Target, 8-oxo-dGTP diphosphatase: MIYRDIPENFNPKFEVVSCYLEHDGQILLLLRQDHKSEGNKWGMPAGKIDQGESELKAIVRETREETGQEIPFDQFEYLSKVYVRYPDYDFIYHMFKAQLTDRPQVVLSEGEHKDYQWIAPQAALELDLVKDNQECILLVYQNKLLC

Starting design, a 63-residue helical minibinder: SFDELLAYLSDEELSALGEAEEAFEQALKNGPDIDSEEGRAMRRSYENFLISTYRLARRRAAQ

Predicted complex (target, then binder):
């Protein structure tokens, strides 16, 4: 369950950053390895914020680790955060966007992801997405959080 | 590179960048816990200033 406003008794266990890497009207999705949590599902580049790390530093690091892309920090735009409540824990999910000028050659971390694709956000809604990612895509691309 | 972008900033903008960096470093030494709400807000504010400054330099370089 995702919330735009902090829910009652919210106790986040960790924080996650994710990014909509955009090029030519498409976003980059990564297919998770079978053995990973929510294995064999599509999601944006994402990962946990490390101790003492800012949201911006985390997304720069996660993007490099997961796609091989060294995106300059000033090309990331902070969009919003959502509060995520699961049965066993809460966490905060931060969303960024980066508009790329060229389509990069994606280099996957083979231990984490097994495939990738560039896809229009609207078409991405039909994929088997990681939990709550469909709602996040709708929030970003249909509710104009990118303004 | 970011160093090349500095050429597109005025002396006043360069001075502001240096002052912001020094202030941020002092706050890390003497300020709130970096993992606290106040510490994160302070870092975010500094990072937003850097982003804004470098985006301005990129626009000027592209003219």

The site takes in two stretches of the target that run from loop into helix, G52 to K57 and P72 to Q75. Around them lie strand residues E15, F76, E77, K81 and I92, and loop residues P12 and E70. Every structure and outcome here comes from computer prediction, not from an assay. Each mutant is made from, and compared with, the best binder so far, called the working design.

## Mutant 1: F2S

F2S, in helix 1, greatly improves predicted binding. The starting design cannot be placed reliably on the target, whereas this mutant can. S2 makes no consistent target contact at this stage, so the contacts do not explain the gain. F2S is carried forward.

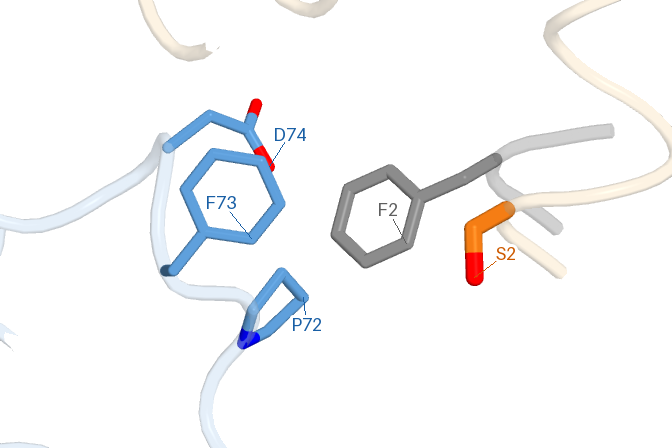
F2S beside target P72, F73 and D74, with the old side chain gray, the new one orange and target residues blue. In every panel, a dashed line is a polar contact in that particular model; a bond that most other predictions lack is treated as absent in the text.

## Mutant 2: R55W

With R55W, in helix 3, the modelled interaction gets much weaker. R55 lies against target D74 and hydrogen bonds to the backbone of D74 and F76. Tryptophan probably cannot reproduce the reach and hydrogen bonding of arginine, and the mutant has no dependable pose. R55 stays.

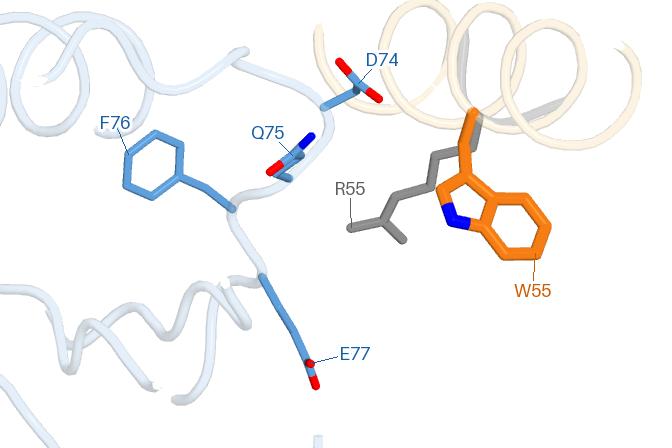
R55W laid onto the earlier design's pose, near target D74, Q75, F76 and E77.

## Mutant 3: I51Y

I51Y, in helix 3, reduces predicted binding. Tyrosine touches target L56, F73 and D74 as isoleucine does, but the binder moves. Its E37 gains a salt bridge to target K81, while its R43 and E47 lose hydrogen bonds to target G52 and S54, respectively. The larger ring may fit only by displacing the helix, and I51 is retained.

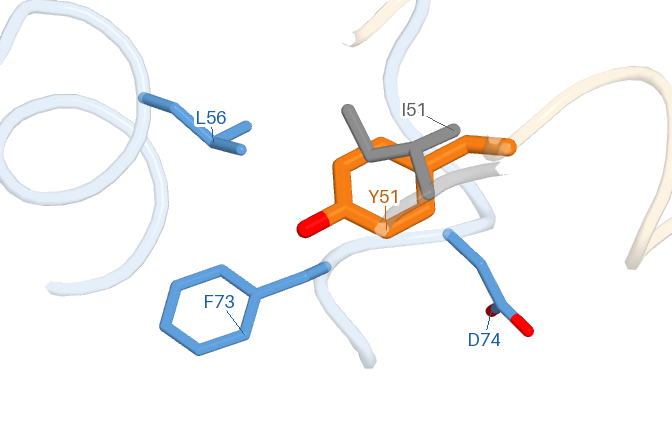
I51Y with target L56, F73 and D74.

## Mutant 4: A16I/I51R/S52A

A16I/I51R/S52A sharply reduces predicted binding, leaves no reliable pose and is dropped. Binder A16 in helix 2 and S52 in helix 3 have no regular target partners, whereas I51 rests on target L56, F73 and D74. Putting a charge on that largely nonpolar patch is a likely cause, though the mutations are not separated.

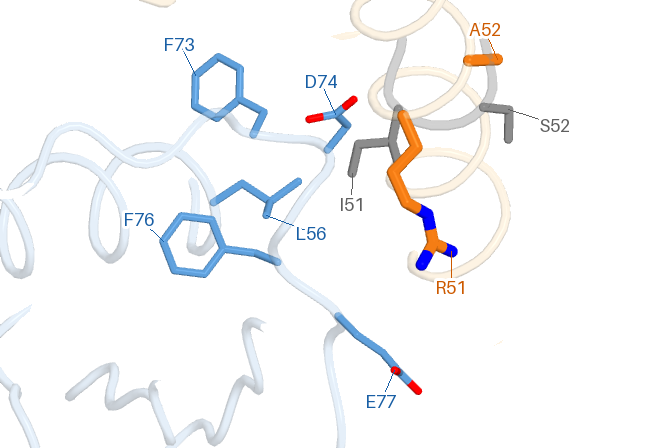
I51R and S52A near target L56, F73, D74, F76 and E77.

## Mutant 5: R55Y

R55Y makes the modelled interaction far weaker, and the binder's placement becomes uncertain. Like tryptophan, tyrosine seems a poor substitute for a flexible, positive side chain that donates hydrogen bonds to the target backbone at D74 and F76. The working design keeps arginine.

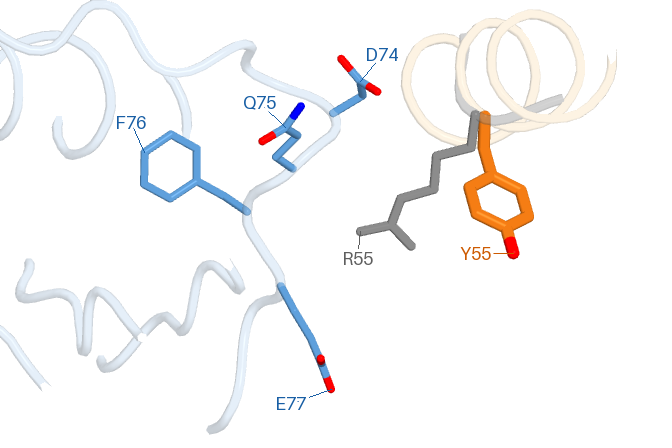
R55Y overlaid on the earlier design's pose, beside target D74 to E77.

## Mutant 6: E47D

E47D, in helix 3, improves predicted binding. Both acids hydrogen bond to target S54 and touch L56, but aspartate also bonds to the backbone of target E55 and L56. The shorter side chain appears to cap the start of that target helix, where backbone NH groups are exposed, and this may outweigh repulsion from E55.

The pose also adjusts. Binder S2 now bonds to the backbone of target F73, and binder F24 and L28 meet target S54 and G52. Binder R43 gives up contacts with target G52 and S54, and R44 loses its salt bridge to target E55. E47D joins the working design.

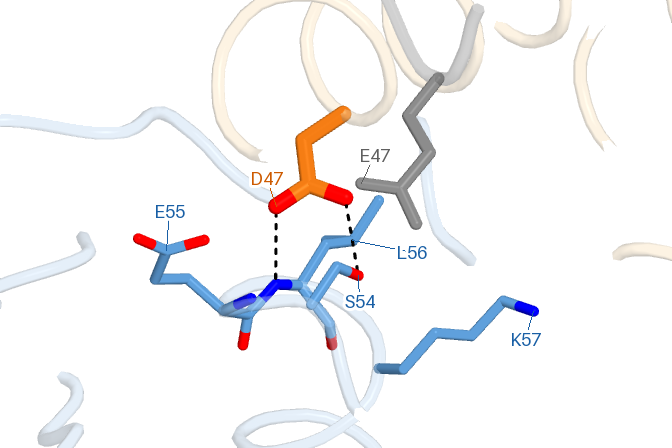
E47D with target S54, E55, L56 and K57.

## Mutant 7: S1M/Y54I/R55K

With S1M/Y54I/R55K, predicted binding falls steeply and no trustworthy pose emerges. Beforehand, the binder's terminal S1 has no stable contact, Y54 in helix 3 leans on target F73, and R55 bonds to the target backbone. Loss of the arginine would fit the earlier results at that position, but no single mutation can be blamed. None is kept.

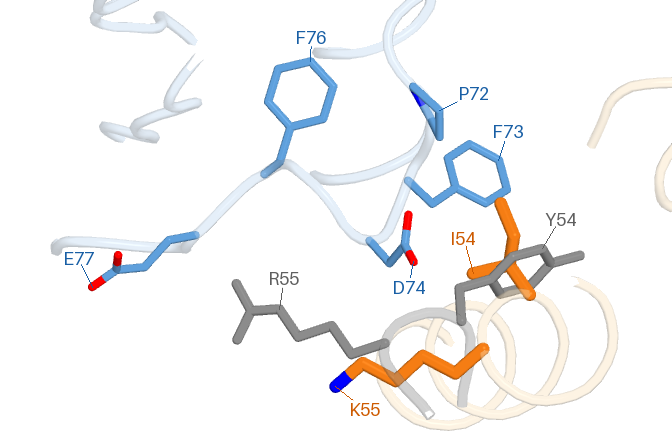
Y54I and R55K near target P72, F73, D74, F76 and E77.

## Mutant 8: R58H

R58H, in helix 3, weakens the modelled interaction. Histidine still touches target D74, but a hydrogen bond replaces arginine's salt bridge, and binder R55 loses its hold on D74 too. This acidic spot appears to prefer a long, positive partner, so R58 remains.

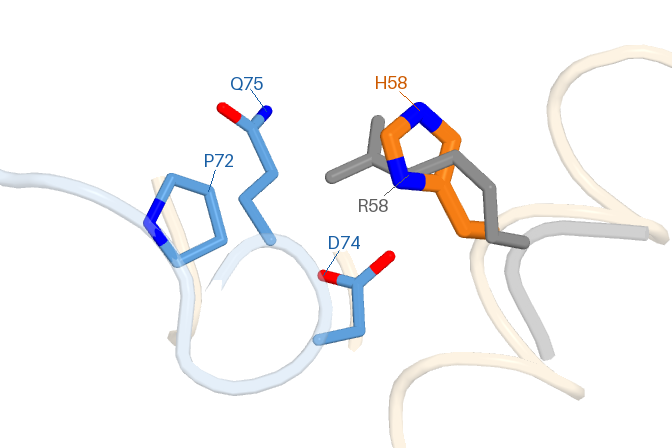
R58H beside target P72, D74 and Q75.

## Mutant 9: A7P/F24Y/Y54F

With A7P/F24Y/Y54F, the modelled interaction gets stronger. In helix 2, F24 simply rests on target S54, whereas Y24 hydrogen bonds to the backbone of target G52 and S54. Binder F54 keeps the contact with target F73 and adds D74. Loop position 7 has no lasting contact before or after. The new hydroxyl on Y24 is a plausible contributor, but its effect is not isolated. All three mutations are carried forward.

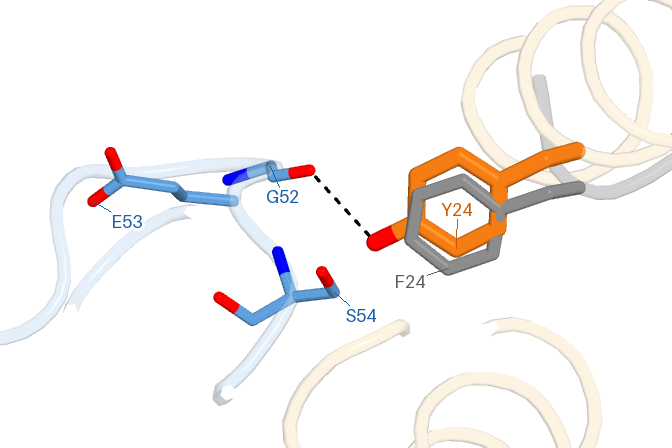
F24Y with target G52, E53 and S54.

## Mutant 10: R43E

R43E, in helix 3, greatly reduces predicted binding. R43 forms salt bridges with target E15 and E55, while glutamate pairs with target K57 instead. The binder shifts, and its S2 and Y24 lose bonds to the backbone of target F73 and G52. The target's acids probably repel the reversed charge. R43 is kept.

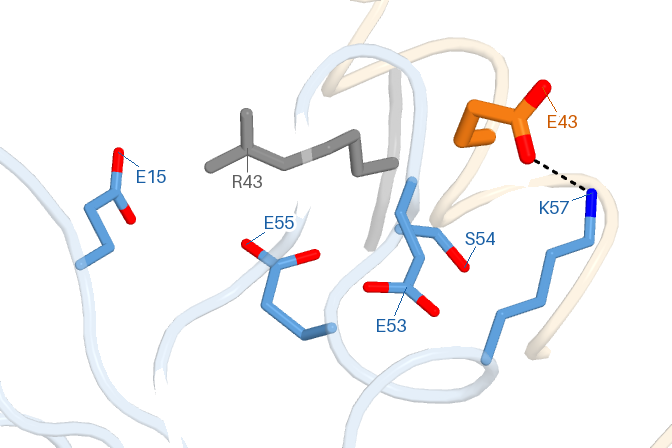
R43E among target E15, E53, S54, E55 and K57.

## Mutant 11: P7A/D47E/F54Y

P7A/D47E/F54Y leaves the modelled interaction much weaker and is discarded. Binder position 7 still has no regular partner, and position 54 still touches target F73 and D74. E47, however, lacks aspartate's bonds to the backbone of target E55 and L56. The pose moves, and binder S2 and Y24 also lose hydrogen bonds. The contacts point to D47E, although this mutant alone cannot establish that.

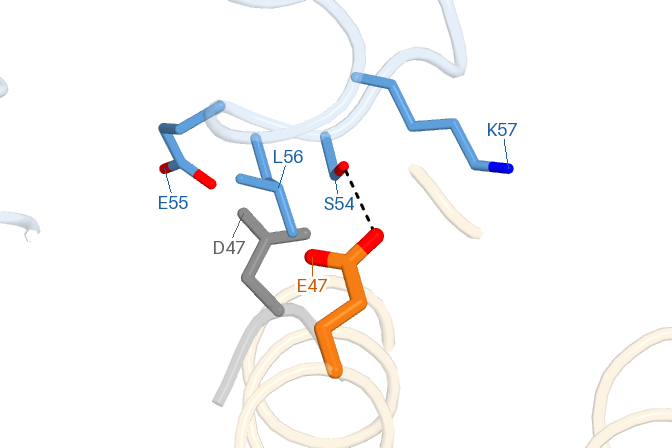
D47E near target S54, E55, L56 and K57.

## Mutant 12: D47T

D47T reduces predicted binding by a wide margin. Threonine keeps the bond to the backbone of target L56 and adds contact with target F96, but loses the bonds to S54 and the E55 backbone. A hydroxyl apparently cannot stand in for the carboxylate at this helix end, so D47 stays.

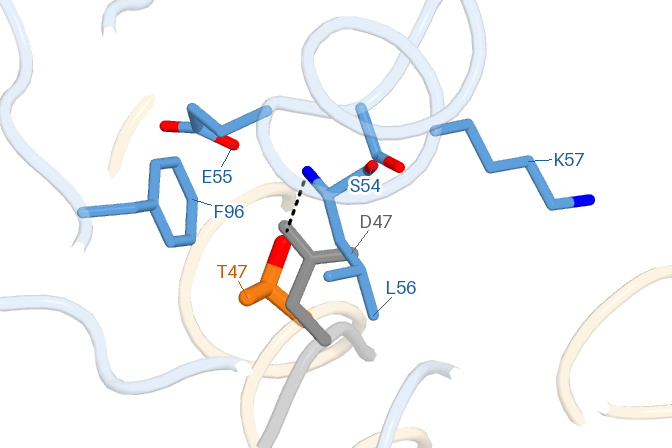
D47T with target S54 to K57 and F96.

## Mutant 13: D47E

D47E on its own makes the modelled interaction far weaker and is not adopted. Glutamate still reaches target S54 but no longer bonds to the backbone of E55 and L56. Binder S2 and Y24 also lose their bonds to the target backbone, despite added packing by binder I51 and R58. One extra methylene seems enough to disturb the wider interface, and could account for mutant 11.

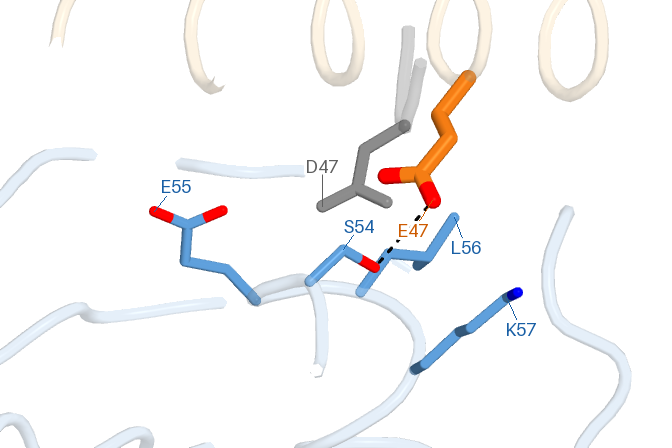
D47E beside target S54, E55, L56 and K57.

## Mutant 14: S2E/K29E/D47E

For S2E/K29E/D47E, predicted binding is greatly reduced. Binder E2 touches target F73 without serine's hydrogen bond, and position 29 in helix 2 has no consistent contact either way. E47 again lacks the backbone bonds, and binder Y24 and L28 lose their grip around target G52. Since D47E alone causes a large loss, the other mutations cannot be judged. The working design stands.

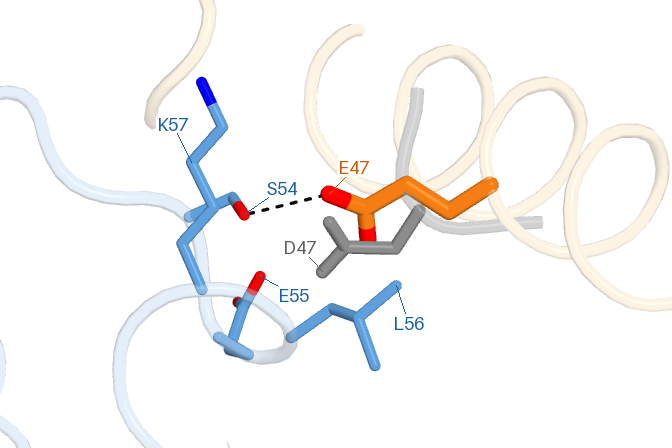
D47E alongside target S54 to K57.

## Mutant 15: L50M

L50M, in helix 3, leaves predicted binding essentially unchanged. Leucine touches target L56 and F73, and methionine only F73. Meanwhile binder E21 gains a salt bridge to target K57, and binder Y24 and Y46 settle against target S54. These changes may offset each other, and L50 is retained.

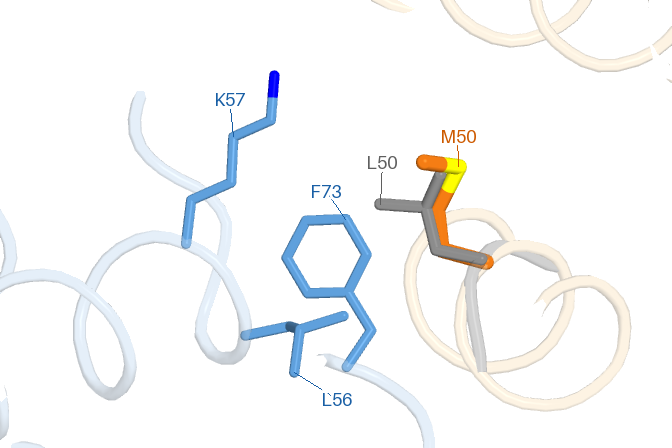
L50M with target L56, K57 and F73.

## Mutant 16: I51E

With I51E, the modelled interaction gets much weaker and the binder has no convincing placement. I51 sits against target L56, where a carboxylate would probably shed water without finding a polar partner. Isoleucine stays.

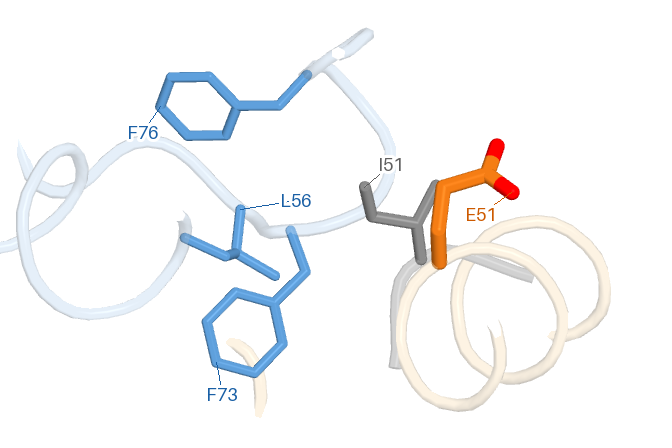
I51E laid onto the earlier design's pose, near target L56, F73 and F76.

## Mutant 17: Y24S

Y24S strongly reduces predicted binding. Tyrosine bonds to the backbone of target G52 and S54, whereas serine makes no lasting contact, presumably because its hydroxyl cannot reach. The binder repositions: its D35 gains a bond to target G52, but its L28 leaves that residue and its S2 loses the bond to target F73. Y24 is kept.

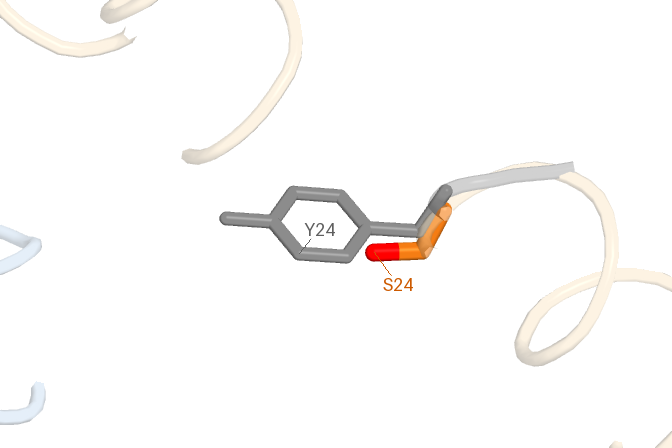
Y24S with the old binder laid onto the new pose, and no target residue close enough to draw.

## Mutant 18: L5N

L5N, in helix 1, makes the modelled interaction far weaker and is dropped. Leucine only grazes target D74, and asparagine only brushes target E70 and P72, so direct contacts explain little. Binder L6 gains contact with target F73, while S2 and Y24 lose bonds to the backbone of target F73 and S54. L5 may help hold the binder's helices in position.

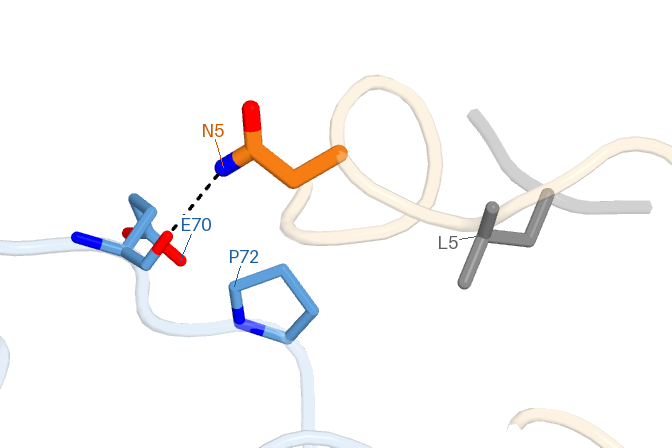
L5N with the old binder laid onto the new pose, near target E70 and P72.

## Final design

The best design is mutant 9, which carries F2S/A7P/F24Y/E47D/Y54F relative to the start. Its predicted binding is greatly improved, and its interface is modelled with confidence.

Final sequence: SSDELLPYLSDEELSALGEAEEAYEQALKNGPDIDSEEGRAMRRSYDNFLISTFRLARRRAAQ

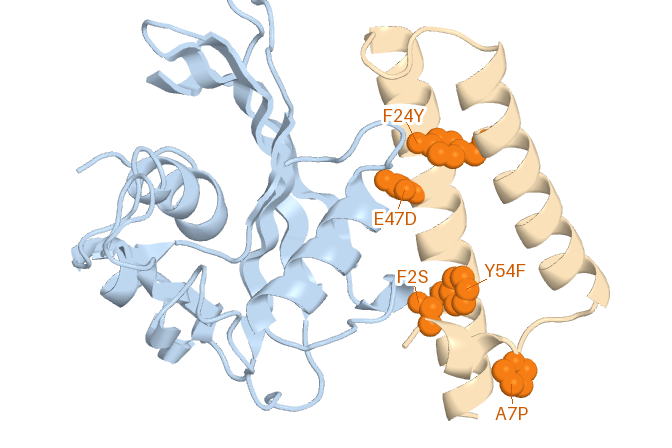
The final complex, with the target pale blue, the binder pale orange and side chains that differ from the start as orange spheres.

## What this target wants

The predictions favor a helix that covers target L56 and F73 with nonpolar side chains, flanked by hydrogen bonds to the target backbone. Binder L50, I51 and F54 supply the nonpolar face. Position 50 tolerates methionine, while position 51 does better with isoleucine than with tyrosine or glutamate.

On one flank, the models favor aspartate at binder position 47, bonded to target S54 and the backbone of E55 and L56, and a tyrosine at position 24 that reaches the target's G52 loop. Binder R40 and R43 meet target E15, with R43 also bridging to E55, although R40 is untested. On the other flank, they favor arginine at binder position 55 for the backbone of target D74 and F76, and at position 58 for the charge of D74. In helix 1, serine is preferred to phenylalanine at position 2, and leucine to asparagine at position 5.

For predicted binding, the changes to avoid in the binder are glutamate or threonine at 47, an aromatic ring at 55, a charge at 51, an acid at 43, histidine at 58 and a side chain as short as serine at 24.